Interface mutants of a minibinder against a GNAT family acetyltransferase

An arginine stands out among the small alanines of one helix in the target, an acetyltransferase (GNAT) family protein from Actinomycetota. That helix, a second helix and a proline-containing loop form the site considered here.

Target sequence: MSATIRRAGPDDALPVADLLIRSRSRAAADGTIPPAVHSDADVRAWVAAVVIPTREVWIAEDTDGSPLAVLVLEDAWIDQLYVDPATTGQGLGSRLVELAKSRRPAGLQLWTFVANTGAQRFYHRHGFTVAETTDGSRNEEKSPDIRLTWIPAE

Starting minibinder, 93 residues: GKGEEKKVLKKFVKVFREGKEKGKSAKEVAEELEKLVEEFKKVSDDKKSIKQLTSIAVFLKSVAKKMPDDKEKLRKILKFLENEVKKMIKELD

Folding the sequences together gives this model.
């Protein structure tokens, strides 16, 4: 009925990469984030060679195993958090952020683009605050970004 | 040890390079990598490296099964993976 969340392994590389590609493409088309600078082939190889083997990856999947959302943690960073745009009504983003907090009880941080006001509002609702804003000169997209942090009260 | 690990990693690099140069299929490359993963496990206890090399081999098996056999796309994938393994070799130095 509801999506299940589990740790991802090597067999999940293509599904995870395709979810990232779809989500980024939709957000770029909407003007929410800059256009992608890497080919789909590069993203797939990067997920397989770097993300899955070196980072903590969680996927949310439908009862038939279809990937609906992904959370990538590296140390105290939310490196990636994407929900399949076709999926609504399950609060998967909120569930994954709460999972991230449980996995990193000392605190979390992430980068998001200034233009991505939806993400900024989402993370603010989950207790994140602005720690830093940049002109984006150091990121590959060359777009201004914001570092958000969550620090537990206790 | 590290010397033995480096020797096997160089075989991965060679497989990627020859796969690009000779136009091998994703299936052919994946089969060669599976053998090399098993060889690497015999000389290494580094779980992170083993997981990375295993992930690469599994990925190429999936490419062979699920994606069109497009030589240009495969060549880009093999070039990226070659560079990732070269980084692993540098980390042993």

All structures and outcomes here are computed, not measured in an assay. The binder meets the site mainly through its helices 3 and 4. Each mutant is made from, and compared with, the best binder so far, called the incumbent, and its mutations carry forward only if it takes that place.

F59Y/L81V alters both of these helices. Binder F59, in helix 3, lies against target L14, R44, A45 and A48, and binder L81, in helix 4, touches target A45. The predicted effect on binding is strongly negative, and the mutant has no reliable placement. The added hydroxyl may suit this largely nonpolar patch poorly, and valine may fall short of it, but neither mutation is isolated.

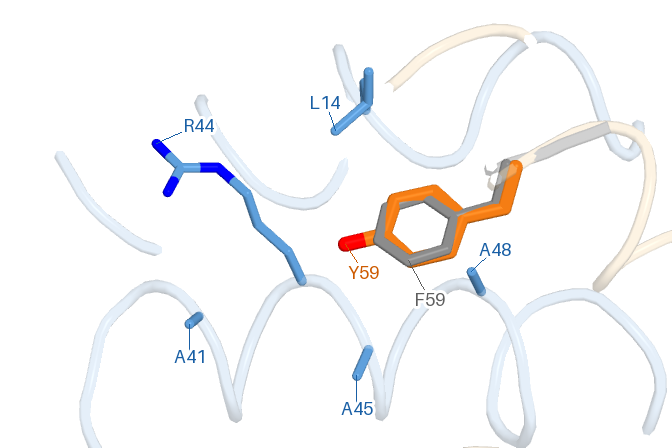
F59Y near target L14, R44, A45 and A48, with the old side chain gray, the new one orange and target residues blue. Dashes in these pictures mark polar contacts in a single prediction; the text follows the consensus of the predictions, so the two can differ.

K22E reverses a charge in binder helix 1, at a position without steady target contact. Relative to the starting design, it makes the predicted interaction stronger, and the mutant becomes the incumbent. E22 also stays clear of the target, while binder Q52 shifts its packing from target A49 to T54. The contacts do not explain the gain.

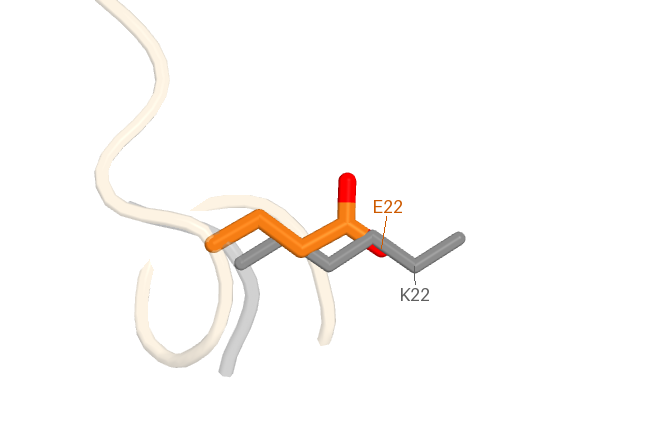
K22E, with no target residue near enough to be drawn.

F59R/M67R puts arginines in place of F59 and of the binder loop residue M67, both of which touch target L14 and R44. This form is predicted to grip the target far less tightly, and its bound arrangement is uncertain. Positive charges beside target R44 and the loss of hydrophobic packing are both plausible causes.

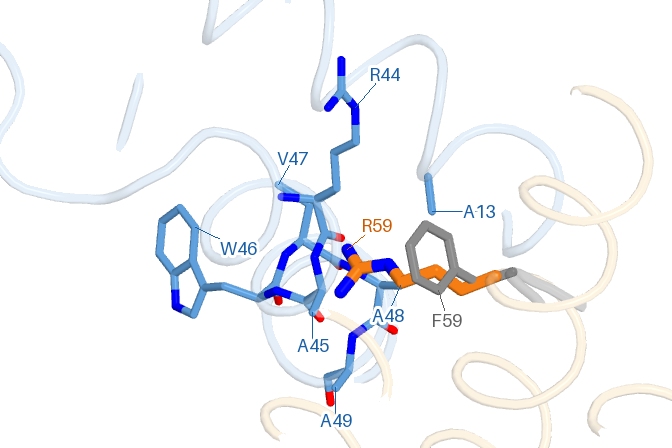
F59R laid onto the incumbent's pose, near target A13, R44, A45 and A48.

F80V shrinks a helix 4 residue of the binder that rests on target D42, A45 and W46. Its computed effect on binding is unfavorable. Valine keeps target D42 and A45 but misses W46, and binder K76 leaves target A41. The lost packing against the tryptophan probably contributes.

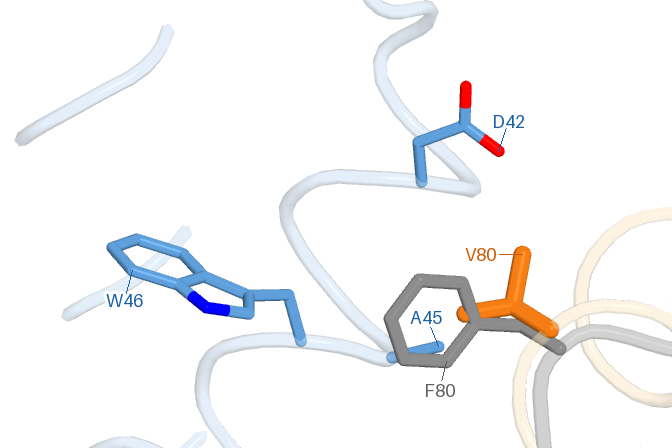
F80V beside target D42, A45 and W46.

F59L replaces the ring between target L14, R44, A45 and A48 with an aliphatic side chain. Predicted affinity falls sharply. Leucine retains only target L14 and A48, and binder M67 loses target R44, although binder K51 gains target P53. Hydrophobicity alone seems insufficient here without the breadth of the ring.

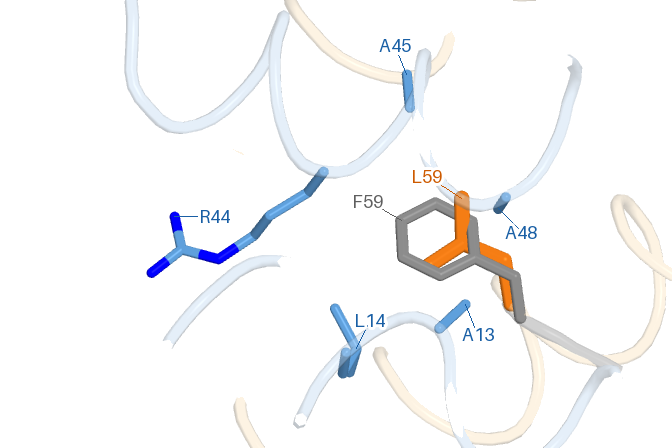
F59L among target A13, L14, R44, A45 and A48.

I77V/F80Q trims binder I77, which touches target A41 from helix 4, and puts a polar amide where F80 meets target D42, A45 and W46. The modelled effect on binding is strongly negative, with no dependable bound structure. Both mutations remove nonpolar surface from the same helix face, which may account for the loss.

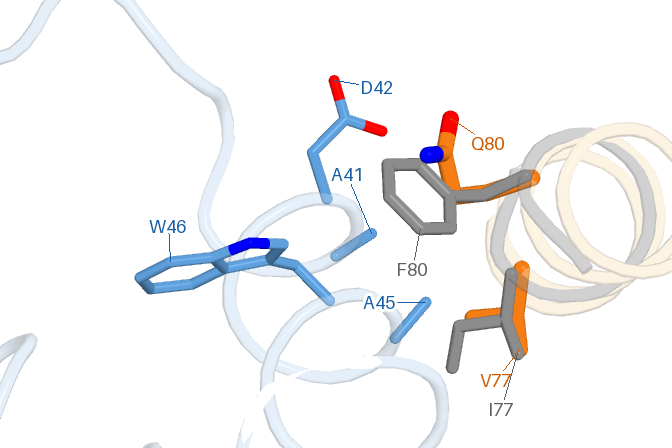
I77V/F80Q laid onto the incumbent's pose, with target A41, D42, A45 and W46.

V29I/M67A enlarges a binder helix 2 residue that has no steady target contact and shortens the methionine lying on target L14 and R44. Relative to the incumbent, the predicted interaction is neither appreciably stronger nor weaker, so the pair is not kept. Neither new residue holds a target contact, and the contacts do not show why losing the methionine's packing is tolerated in this mutant.

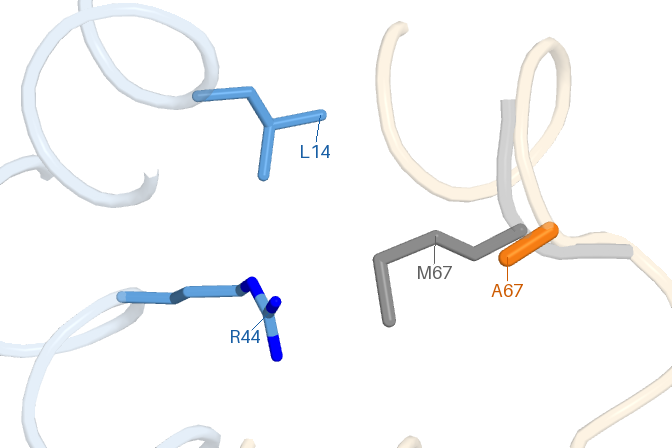
M67A beside target L14 and R44.

F59Y/L81A adds a hydroxyl to the ring that bridges the two target helices and cuts back the leucine on target A45. This form is expected to hold the target much less tightly, and it cannot be placed with confidence. Tyrosine is again a possible cause, but both mutants containing it also shorten binder L81.

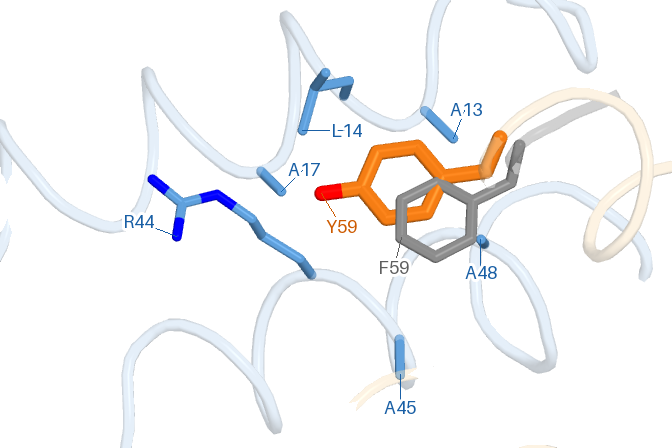
F59Y laid onto the incumbent's pose, near target L14, A17, R44, A45 and A48.

K51M/K76Y replaces two binder lysines: K51 in helix 3, which grazes target P53, and K76 in helix 4, which rests on target A41. The computed effect on binding is highly unfavorable. Methionine lies against target P10 and P53, and binder S55 also gains P10, whereas the tyrosine only brushes target A41 and D42. Weaker packing at position 76, or the removal of positive charge near the target's aspartates, may outweigh the added contacts, but the two mutations cannot be separated.

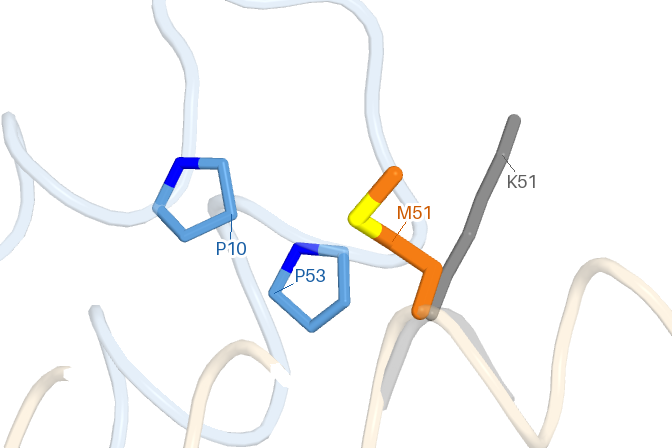
K51M beside target P10 and P53.

F59W places a larger aromatic group at the position touching target L14, R44, A45 and A48. Predicted affinity drops steeply, and no trustworthy complex emerges. The indole is probably too bulky. Together with F59L, this suggests a space closely matched to phenylalanine.

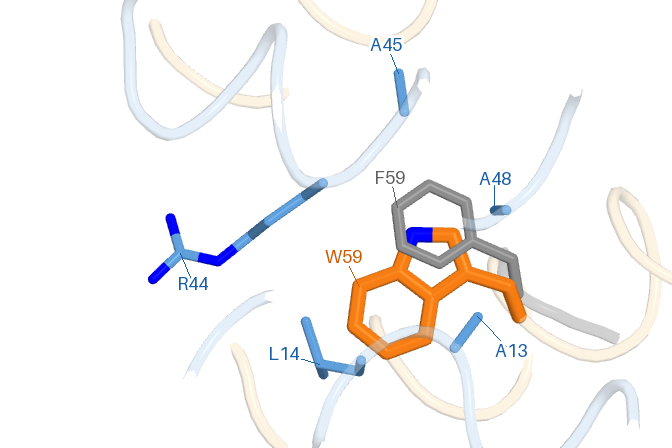
F59W laid onto the incumbent's pose, near target A13, L14, R44, A45 and A48.

M67A, this time alone, shortens the binder loop residue that covers target L14 and R44. Its modelled effect on binding is strongly negative. Alanine makes no lasting target contact, binder Q52 loses target T54, and binder L81 loses target A45. Methionine may help seat the binder in this background, but the neutral result for V29I/M67A shows that it is not always required. How V29I compensates is not apparent from the contacts.

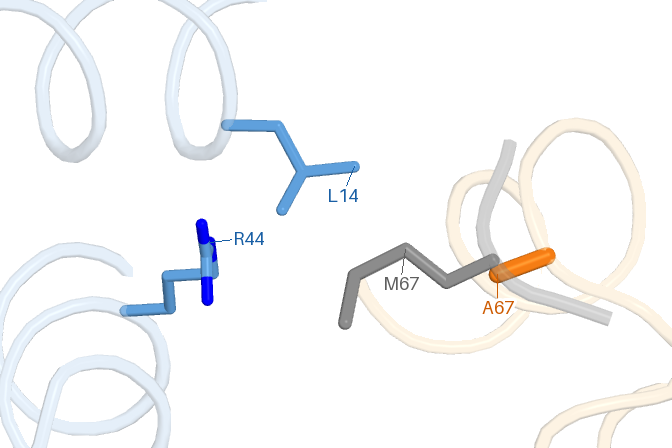
M67A as a single mutation, beside target L14 and R44.

K48F/F80Q introduces a ring where binder helix 3 touches target T54 and exchanges the ring on target D42, A45 and W46 for an amide. Relative to the incumbent, the pair makes the predicted interaction far weaker, leaving the binder's position unresolved. Both mutants containing F80Q fare poorly, which is consistent with a nonpolar preference at position 80, although neither tests it alone.

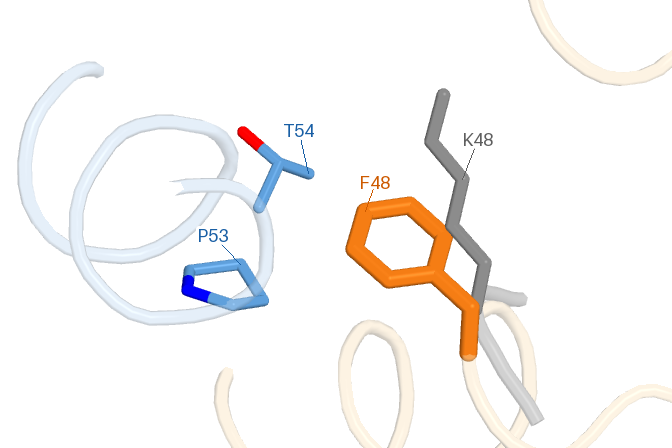
K48F laid onto the incumbent's pose, near target P53 and T54.

F80L substitutes leucine for the same ring on target D42, A45 and W46. This form is predicted to grip the target far less tightly. Leucine meets target A41, D42 and A45 but not W46, while binder F59, M67 and K76 lose target A45, R44 and A41, respectively. These wider losses may explain why leucine costs more than the smaller valine in this background.

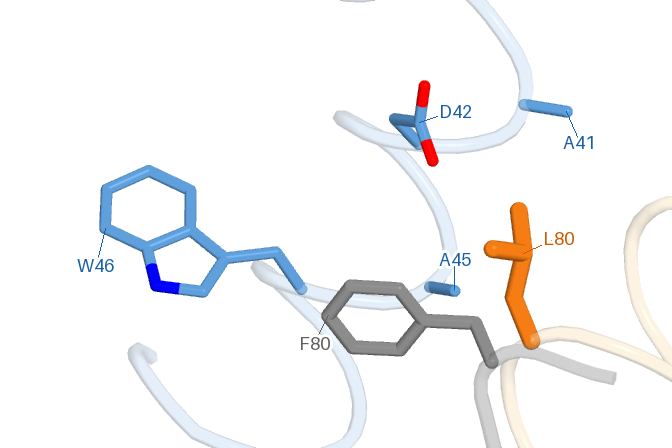
F80L among target A41, D42, A45 and W46.

K66E/E84F reverses the charge of a binder helix 3 residue on target L14 and replaces a helix 4 glutamate lying on target A49. The computed effect on binding is favorable, and both mutations join K22E in the incumbent. E66 stays on target L14, and F84 covers target V50 as well as A49, although binder M67 loses target R44. A ring plausibly suits this nonpolar patch better than a carboxylate does, but the gain belongs to the pair.

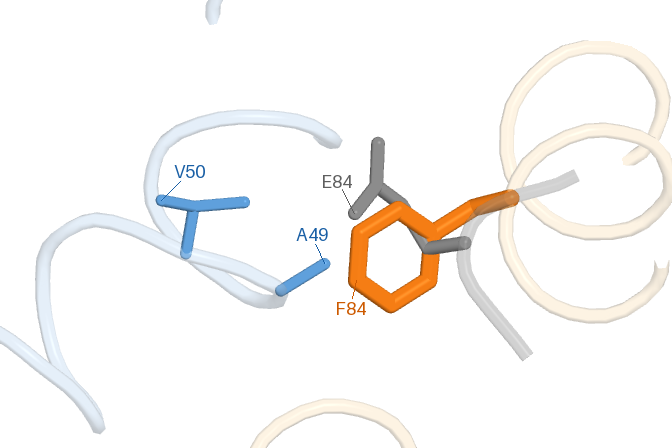
E84F beside target A49 and V50.

K73E/F80L reverses a positive charge in binder helix 4 that sits close to target R44, and again puts leucine in place of the ring on target D42, A45 and W46. Predicted affinity rises, and this mutant becomes the incumbent. E73 forms a salt bridge with target R44, lies against target A41 and hydrogen bonds to its backbone. L80 touches target A41, D42 and A45, binder M67 gains target L14 and R44, and binder F59 trades target A45 for A13. Turning repulsion into attraction is a likely reason, given the earlier result for F80L alone. However, the background now includes K66E/E84F, so K73E is not isolated.

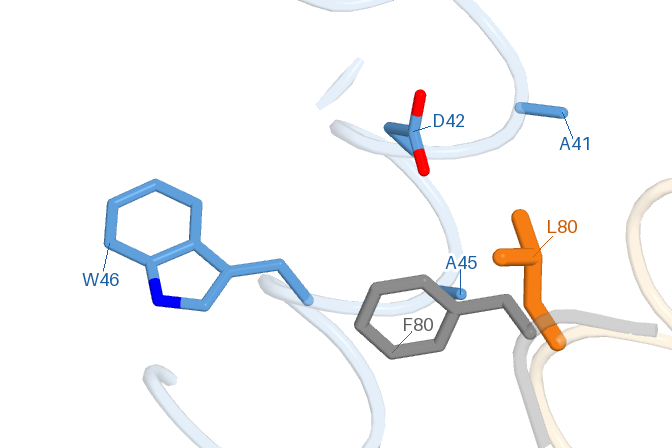
F80L in the K73E/F80L mutant, with target A41, D42, A45 and W46.

I77Y/F84S enlarges the binder isoleucine now touching target A41 and R44, and puts a small polar residue in place of the ring on target A49 and V50. The modelled effect on binding is negative. Tyrosine keeps both partners and adds a hydrogen bond to target R44, but serine scarcely reaches target A49. Binder E73 loses its hydrogen bond to the target A41 backbone, binder E66 leaves target L14, and binder F59 returns from target A13 to A45. The new hydrogen bond apparently does not repay these losses, and either mutation could be responsible.

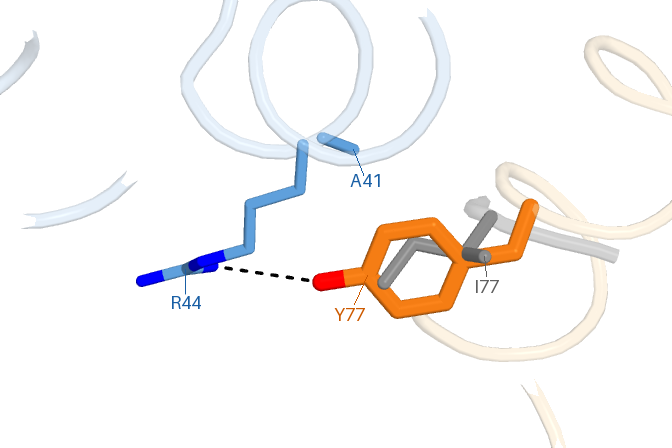
I77Y beside target A41 and R44.

The best design of the series carries K22E/K66E/K73E/F80L/E84F. It ranks far above the starting binder in predicted binding, and its interface is modelled with confidence.

Final sequence: GKGEEKKVLKKFVKVFREGKEEGKSAKEVAEELEKLVEEFKKVSDDKKSIKQLTSIAVFLKSVAKEMPDDKEELRKILKLLENFVKKMIKELD

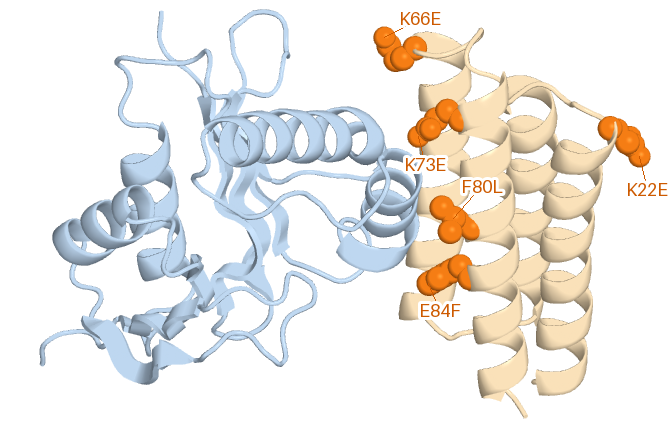
The final complex, with the target pale blue, the binder pale orange and the side chains that differ from the start as orange spheres.

The predictions favor a binder that covers the target's alanine-rich helix with well-fitted nonpolar side chains. The clearest preference is for phenylalanine at binder position 59, spanning target A13, L14, R44 and A48. Around it, the best design places I77 on target A41 and R44, L81 on A45, F84 on A49 and V50, and M67 on L14 and R44. Binder position 80 favors a large hydrophobic residue: phenylalanine outranks leucine and valine in direct comparisons, and leucine is retained only alongside K73E in the K66E/E84F background.

Polar contacts border this core. Binder E73 pairs with target R44 and the backbone of A41, while binder Q52 and S55 hydrogen bond to the backbones of target A49 and A48, although no mutant tests those two positions. The predictions argue against resizing F59 or shortening M67 on its own. Less directly, because the evidence comes from paired mutations, they also disfavor positive charge near target R44 and polar side chains at binder positions 59, 80 and 84.